Researcher: The target is a DUF3786 domain-containing protein from Bacillota, possibly just one domain of it.

Target sequence: MVSLKTNLEAIEAMLYFWDATKDKEKVNEQFLNNLAELPVMKLVYDDEFTAESVRRILSGITNREPIRPANRKEGRFFNNNLWMLEDLSLTAEMAQPIKKLNLDALANELSQEFSQERKITVYFAPLHLEEVYVKPDALIINFFRLQPDFAGGVNVAGQPLLDYLTARLREMLG

Starting minibinder: MSEKIDVKKMTRDDFEDLIDELMIFAFEHGEESKVKDIFRNSKDFDELKDKIIKNEPDKFFKDLFKFMNELVKEN

A model of the two together, with the target as the first chain:
Amino acid sequence: MVSLKTNLEAIEAMLYFWDATKDKEKVNEQFLNNLAELPVMKLVYDDEFTAESVRRILSGITNREPIRPANRKEGRFFNNNLWMLEDLSLTAEMAQPIKKLNLDALANELSQEFSQERKITVYFAPLHLEEVYVKPDALIINFFRLQPDFAGGVNVAGQPLLDYLTARLREMLG
Amino acid sequence: MSEKIDVKKMTRDDFEDLIDELMIFAFEHGEESKVKDIFRNSKDFDELKDKIIKNEPDKFFKDLFKFMNELVKEN
């Protein structure tokens, strides 16, 4: 039995952050700390991109303070966030399809194809250079790689999101 | 970005890194809205350079062009 869940905690926090920052509302430090400590973020941190990277960069953006990215990952994370702030309507077009995402039919299809007992969480997260992270029980999609298709959906790497997810999940189960 | 980007050998990744640095520069000057269409719509370094130069009478774009030239080498 393959069980699939979607986790959007990081993206919901980011949607709040982007809206509040655009409206010049205060985003308190505890909110940024909580965001940086979300389980999905801890799954993808490395020597170049850490919880401090996330907290420092987002704090600098919302407070209009100078930012000095230490490396390419931090620089891309910073730039990705600036692009969201410059076009919040595009941000909504990226977010709406994943909020409506239902993986039950895909889980049933995969359960008929694979005999494994497996629970996989599909995360979306505000990342940097990497398109996707694959962990034993997690598939983590870079939210910034979603491309609106102008028909109410999104593509990743030139594929409809559901097709992309199906391919990645088959690789994880095979 | 620790080393200058060689324009003759500029990869797609190098160009994207350049755009990232220029966007950070624009943010520091409060001018990110001036450059978003230029950065979004430029396919390569030559096109980016031409669009920045066309706006140079603007003081910010003069400073942006000077900053960009600190990040690349053409020789």

Modeller: All structures and binding effects here come from calculation, not measurement.

Researcher: What does D20I+F27W do to the binder?

Modeller: Predicted affinity increases. On the binder's first helix, D20 forms a salt bridge with target R76 and touches N79. I20 gives up the charge and lies against target G75, R76 and N79, where the glycine plausibly leaves room for a branched hydrocarbon. W27 keeps the phenylalanine's contacts with target I61, R64, F78 and L82, and adds a hydrogen bond to the backbone of E65. This mutant becomes the parent, though it cannot tell us which mutation helps.

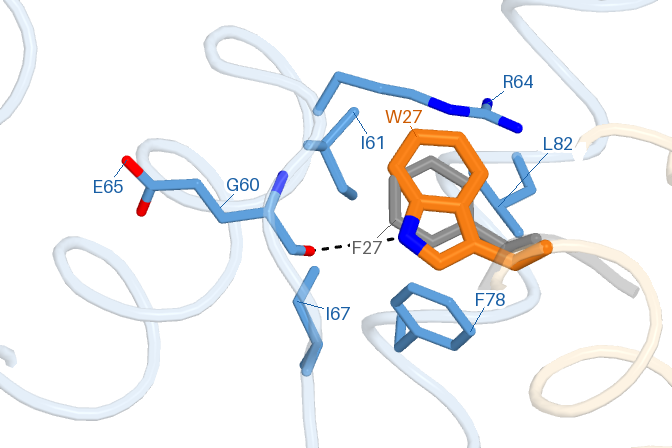
Binder F27W beside target I61, R64, E65, F78 and L82, with the old side chain gray, the new one orange and target residues blue. Here and below, any dashes link polar atoms that lie close in one sampled model; a bond that most other predictions lack is treated as absent in the text.

Researcher: What about I20D+D37K?

Modeller: The calculation disfavors it. The aspartate regains its salt bridge with target R76 but lacks isoleucine's contacts with G75 and N79. Binder position 37, on the second helix, has no lasting contact either way. That suggests nonpolar packing is worth more than an ion pair at 20, although D37K could contribute.

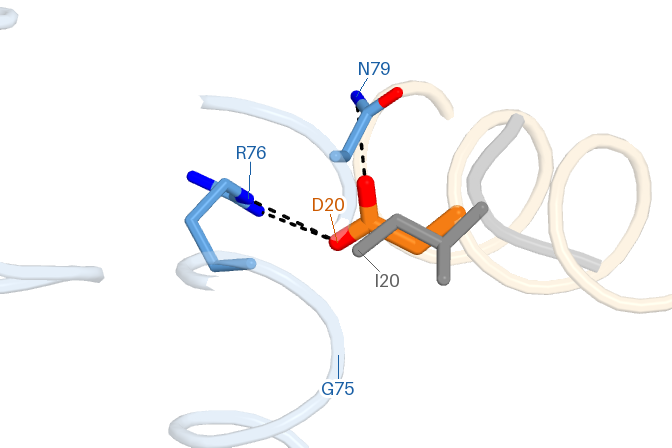
Binder I20D with target G75, R76 and N79.

Researcher: And V72L, near the binder's C-terminus?

Modeller: It is expected to be a weaker binder. Neither valine nor leucine at this loop position stays in touch with the target, so the contacts don't explain the loss.

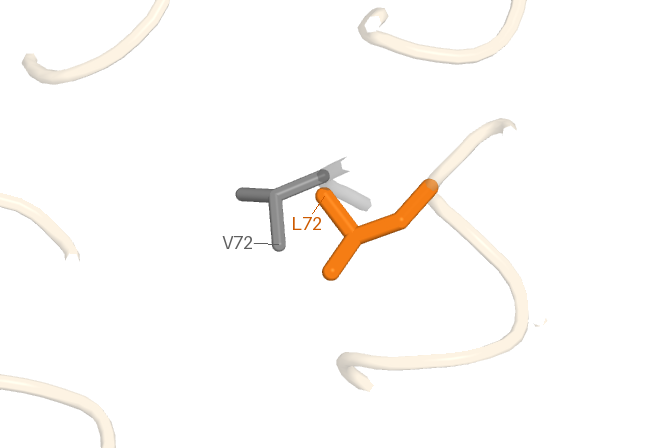
Binder V72L, with no target residue near enough to draw.

Researcher: How does V72I compare with the parent?

Modeller: Predicted affinity is essentially unchanged, and the parent stays. Isoleucine also makes no steady target contact. It branches at the beta carbon, like valine and unlike leucine, so a local shape preference is conceivable, but that is a guess.

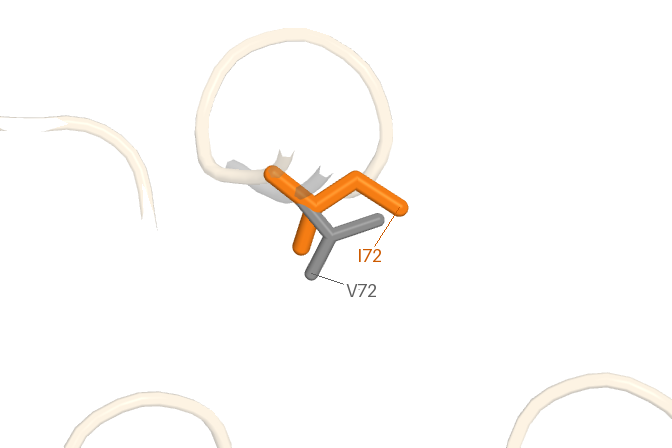
Binder V72I, with no target residue in range.

Researcher: What happens with D13Q?

Modeller: It is predicted to weaken binding. In the parent, D13 on the first helix rests against target R72 and forms a salt bridge with it. Glutamine keeps the touch but has no charge to pair with the arginine. The salt bridge from binder E21 to target R68 also goes. A negative charge probably suits this arginine-rich side of the site.

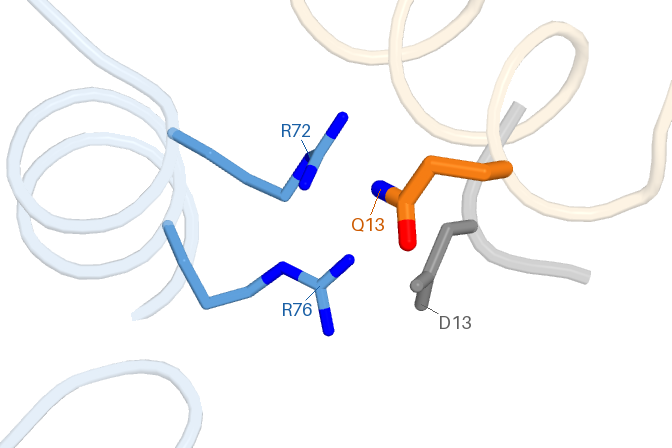
Binder D13Q with target R72 and R76.

Researcher: How does I20P+R40K fare?

Modeller: It is less likely to bind, by the model. Proline still meets target R76 and N79 but loses G75, and it lacks the backbone NH that a helix needs. On the second helix, K40 lies against target W83 as the arginine does. Binder D13 and E21 also lose their salt bridges. I suspect the proline disturbs the first helix, but the two mutations aren't separated.

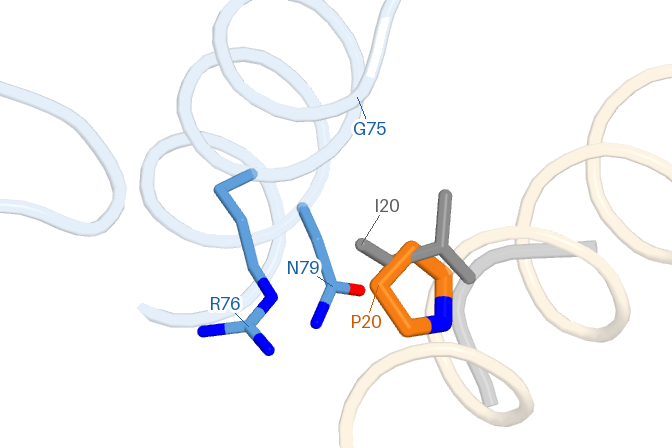
Binder I20P with target G75, R76 and N79.

Researcher: What is the result for E32I+R40N?

Modeller: Predicted affinity decreases. E32, on the binder's second helix, makes a salt bridge with target R64, while sitting near the like charge of E86. Isoleucine removes both interactions and leans on target L82 and E86 instead. N40 still reaches target W83, but binder W27 loses its backbone hydrogen bond to R64. Loosening the hold on R64 may be the cost, though R40N could share the blame.

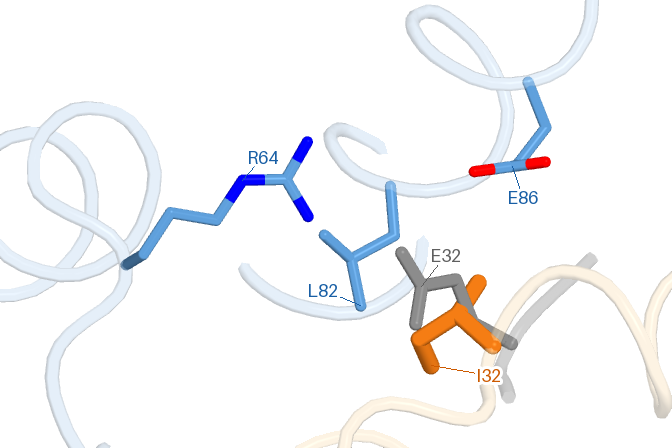
Binder E32I with target R64, L82 and E86.

Researcher: And E16W+W27D?

Modeller: The calculation strongly disfavors it. The model cannot place this mutant on the target with any confidence, so there are no new contacts to read. In the parent, binder E16 pairs with target R76, and W27 covers the hydrophobic patch of I61, F78 and L82. The mutations remove that ion pair and swap a large ring for a small, charged group that is costly to bury. Either could be damaging.

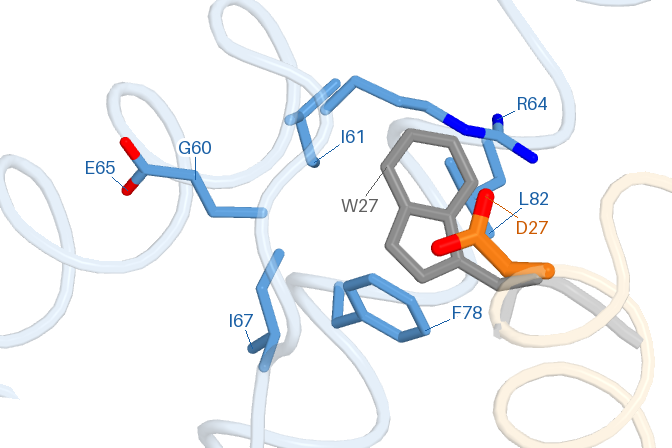
Binder W27D, laid onto the parent's pose, with target I61, R64, F78 and L82 among the residues drawn.

Researcher: What does I24L do?

Modeller: The calculation is about neutral on it, so it isn't kept. On the first helix, I24 contacts target R68, P69 and F78. Leucine keeps P69 and F78 and exchanges R68 for I67. Binder M23 picks up target F78, while the salt bridge from E21 to R68 disappears. This nonpolar surface seems to accept either isomer.

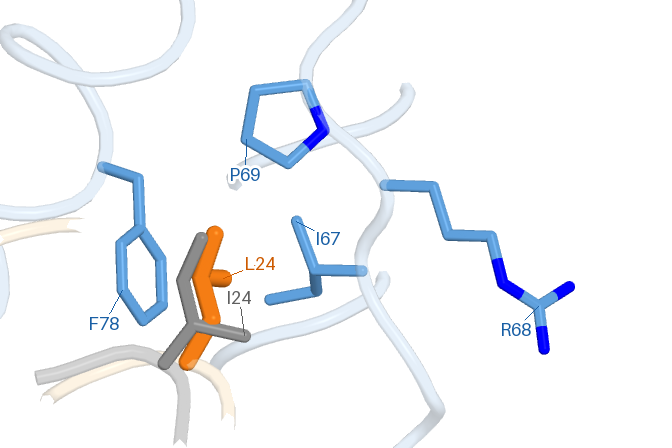
Binder I24L with target I67, R68, P69 and F78.

Researcher: What about W27F?

Modeller: It is predicted to strengthen binding, and becomes the parent. Phenylalanine keeps the packing against target I61, R64, F78 and L82, and the backbone hydrogen bond to R64. Tryptophan's bond to the E65 backbone goes. Elsewhere, binder R40 gains a salt bridge with target D87, and E21 loses its own with R68. The smaller ring may simply fit the patch better.

Researcher: That is the starting residue again. What does it say about D20I+F27W?

Modeller: The parent now differs from the start only by D20I, so that mutation accounts for the earlier predicted gain. The tryptophan holds it back, despite its extra hydrogen bond.

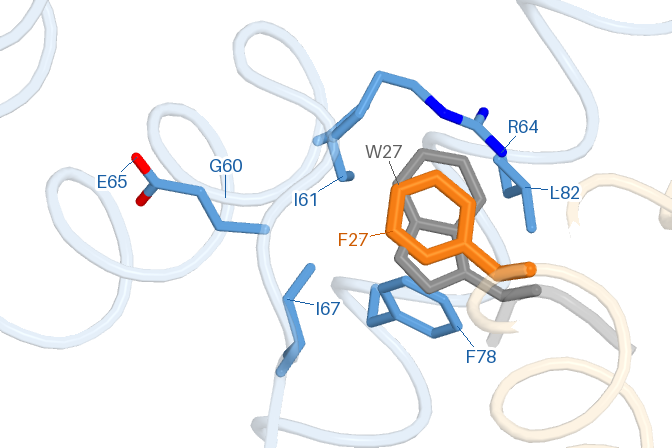
Binder W27F with target I61, R64, E65, F78 and L82.

Researcher: How does K36Q come out?

Modeller: It is favored by the calculation and is carried forward. K36, on the second helix, lies against target W83 and E86 and hydrogen-bonds to the E86 backbone. Glutamine stays against E86, leaves W83, and bonds to the backbone of L82 instead. Binder E32 is no longer close to the like charge of E86, though R40 loses its bridge to D87. A shorter, neutral amide apparently sits better here, even beside an acidic target residue.

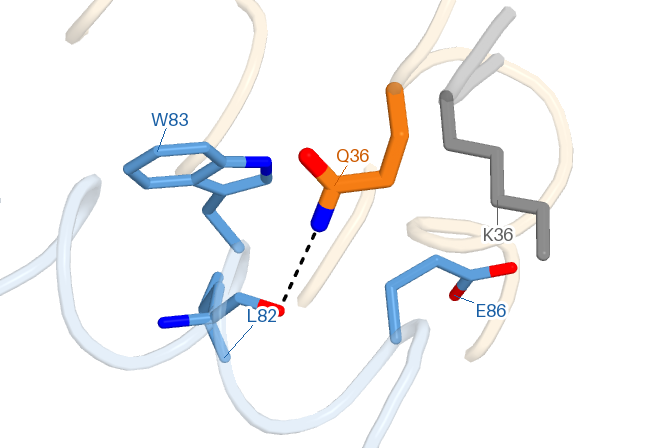
Binder K36Q with target L82, W83 and E86.

Researcher: And D13E?

Modeller: Predicted binding stays about level, so D13 remains. Glutamate touches target R72 but doesn't keep the salt bridge. Glutamine also loses that bridge and is disfavored, so the negative charge may matter more than the exact pairing.

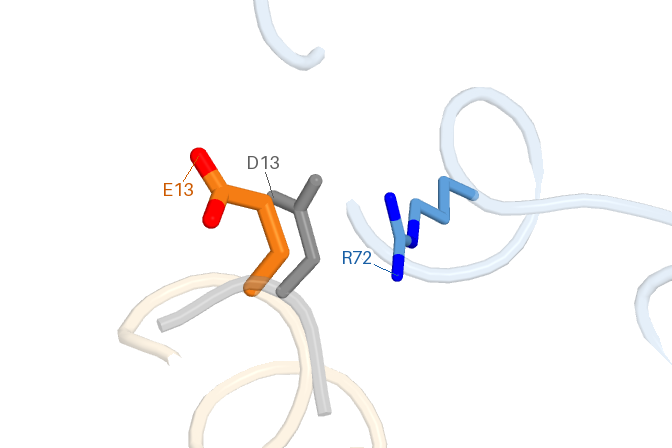
Binder D13E with target R72.

Researcher: What does Q36R+R40Y give?

Modeller: This mutant is expected to be a weaker binder. R36 contacts target W83 and E86 and forms a salt bridge with D87, but gives up glutamine's hydrogen bond to the L82 backbone. Y40 takes over the contact with W83. Binder S33 loses its hydrogen bond to E86, and E32 is again near that like charge. As with lysine, a long cation at 36 may unsettle this polar cluster, although the tyrosine's part is unresolved.

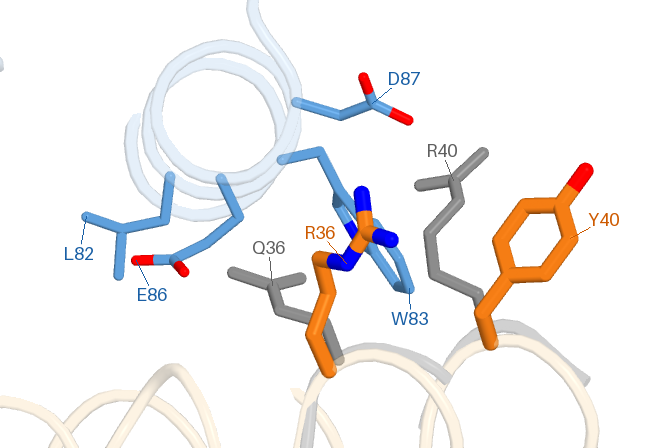
Binder Q36R+R40Y with target L82, W83, E86 and D87.

Researcher: What about E32Q?

Modeller: The model makes it less likely to bind. Glutamine is close to glutamate in size, but it drops the salt bridge with target R64 and rests against E86. Binder Q36 also loses its bond to the L82 backbone. With nothing else mutated, this points to the charge at 32, which fits the result for E32I+R40N.

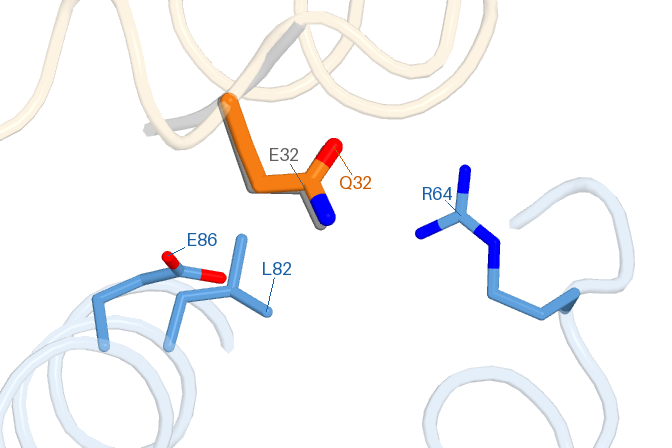
Binder E32Q with target R64, L82 and E86.

Researcher: And E32P?

Modeller: Predicted affinity decreases sharply. Proline loses the salt bridge with target R64 and only grazes E86. The hydrogen bonds from binder F27's backbone to R64 and from S33 to E86 vanish too. Every replacement at 32 loses the ion pair, and the larger penalty here probably reflects proline also distorting the second helix.

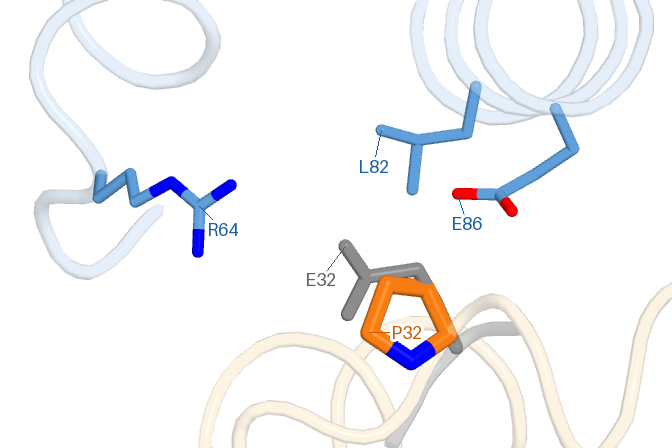
Binder E32P with target R64, L82 and E86.

Researcher: Which design comes out best overall?

Modeller: The starting binder with D20I+K36Q. It is expected to be a much stronger binder than the start, and its interface is modelled with confidence.

Final sequence: MSEKIDVKKMTRDDFEDLIIELMIFAFEHGEESKVQDIFRNSKDFDELKDKIIKNEPDKFFKDLFKFMNELVKEN

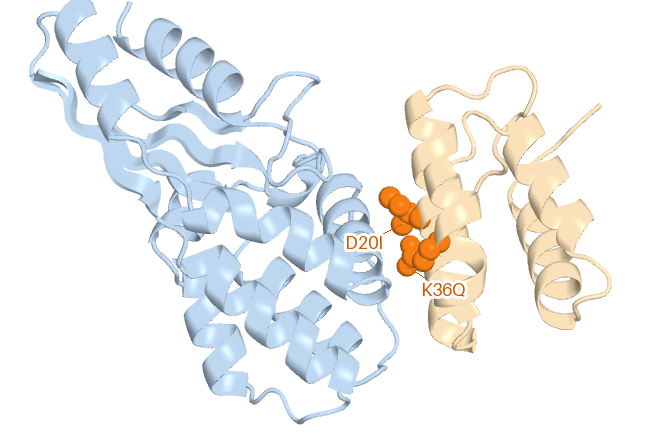
The final complex, with the target pale blue, the binder pale orange and the side chains that differ from the start as orange spheres.

Researcher: So what does this target want from a binder?

Modeller: The predictions favor a nonpolar face on the first helix. Isoleucine at 20 lies over target G75 and R76, and isoleucine or leucine at 24 meets P69 and F78. At 27, phenylalanine is preferred to tryptophan on the patch of I61, F78 and L82. Binder M23 adds to that face, though it is never varied.

Around it, they favor acidic side chains facing the target's arginines: aspartate or glutamate at 13 for R72, and glutamate at 32 for R64. Binder E16, D17 and E21 pair with R76, R72 and R68, but their separate worth is untested. On the second helix, glutamine at 36 is preferred to lysine and bonds to the L82 backbone, while S33 bonds to target E86 and R40 rests on W83.

They argue against removing the charge at 13 or 32, proline at 32, and leucine at binder position 72. Aspartate at 20 also loses out to isoleucine. Proline at 20, tryptophan at 16, aspartate at 27, arginine at 36 and replacements of R40 are suspect, but appear only in double mutants. An added salt bridge or hydrogen bond does not by itself promise higher predicted affinity.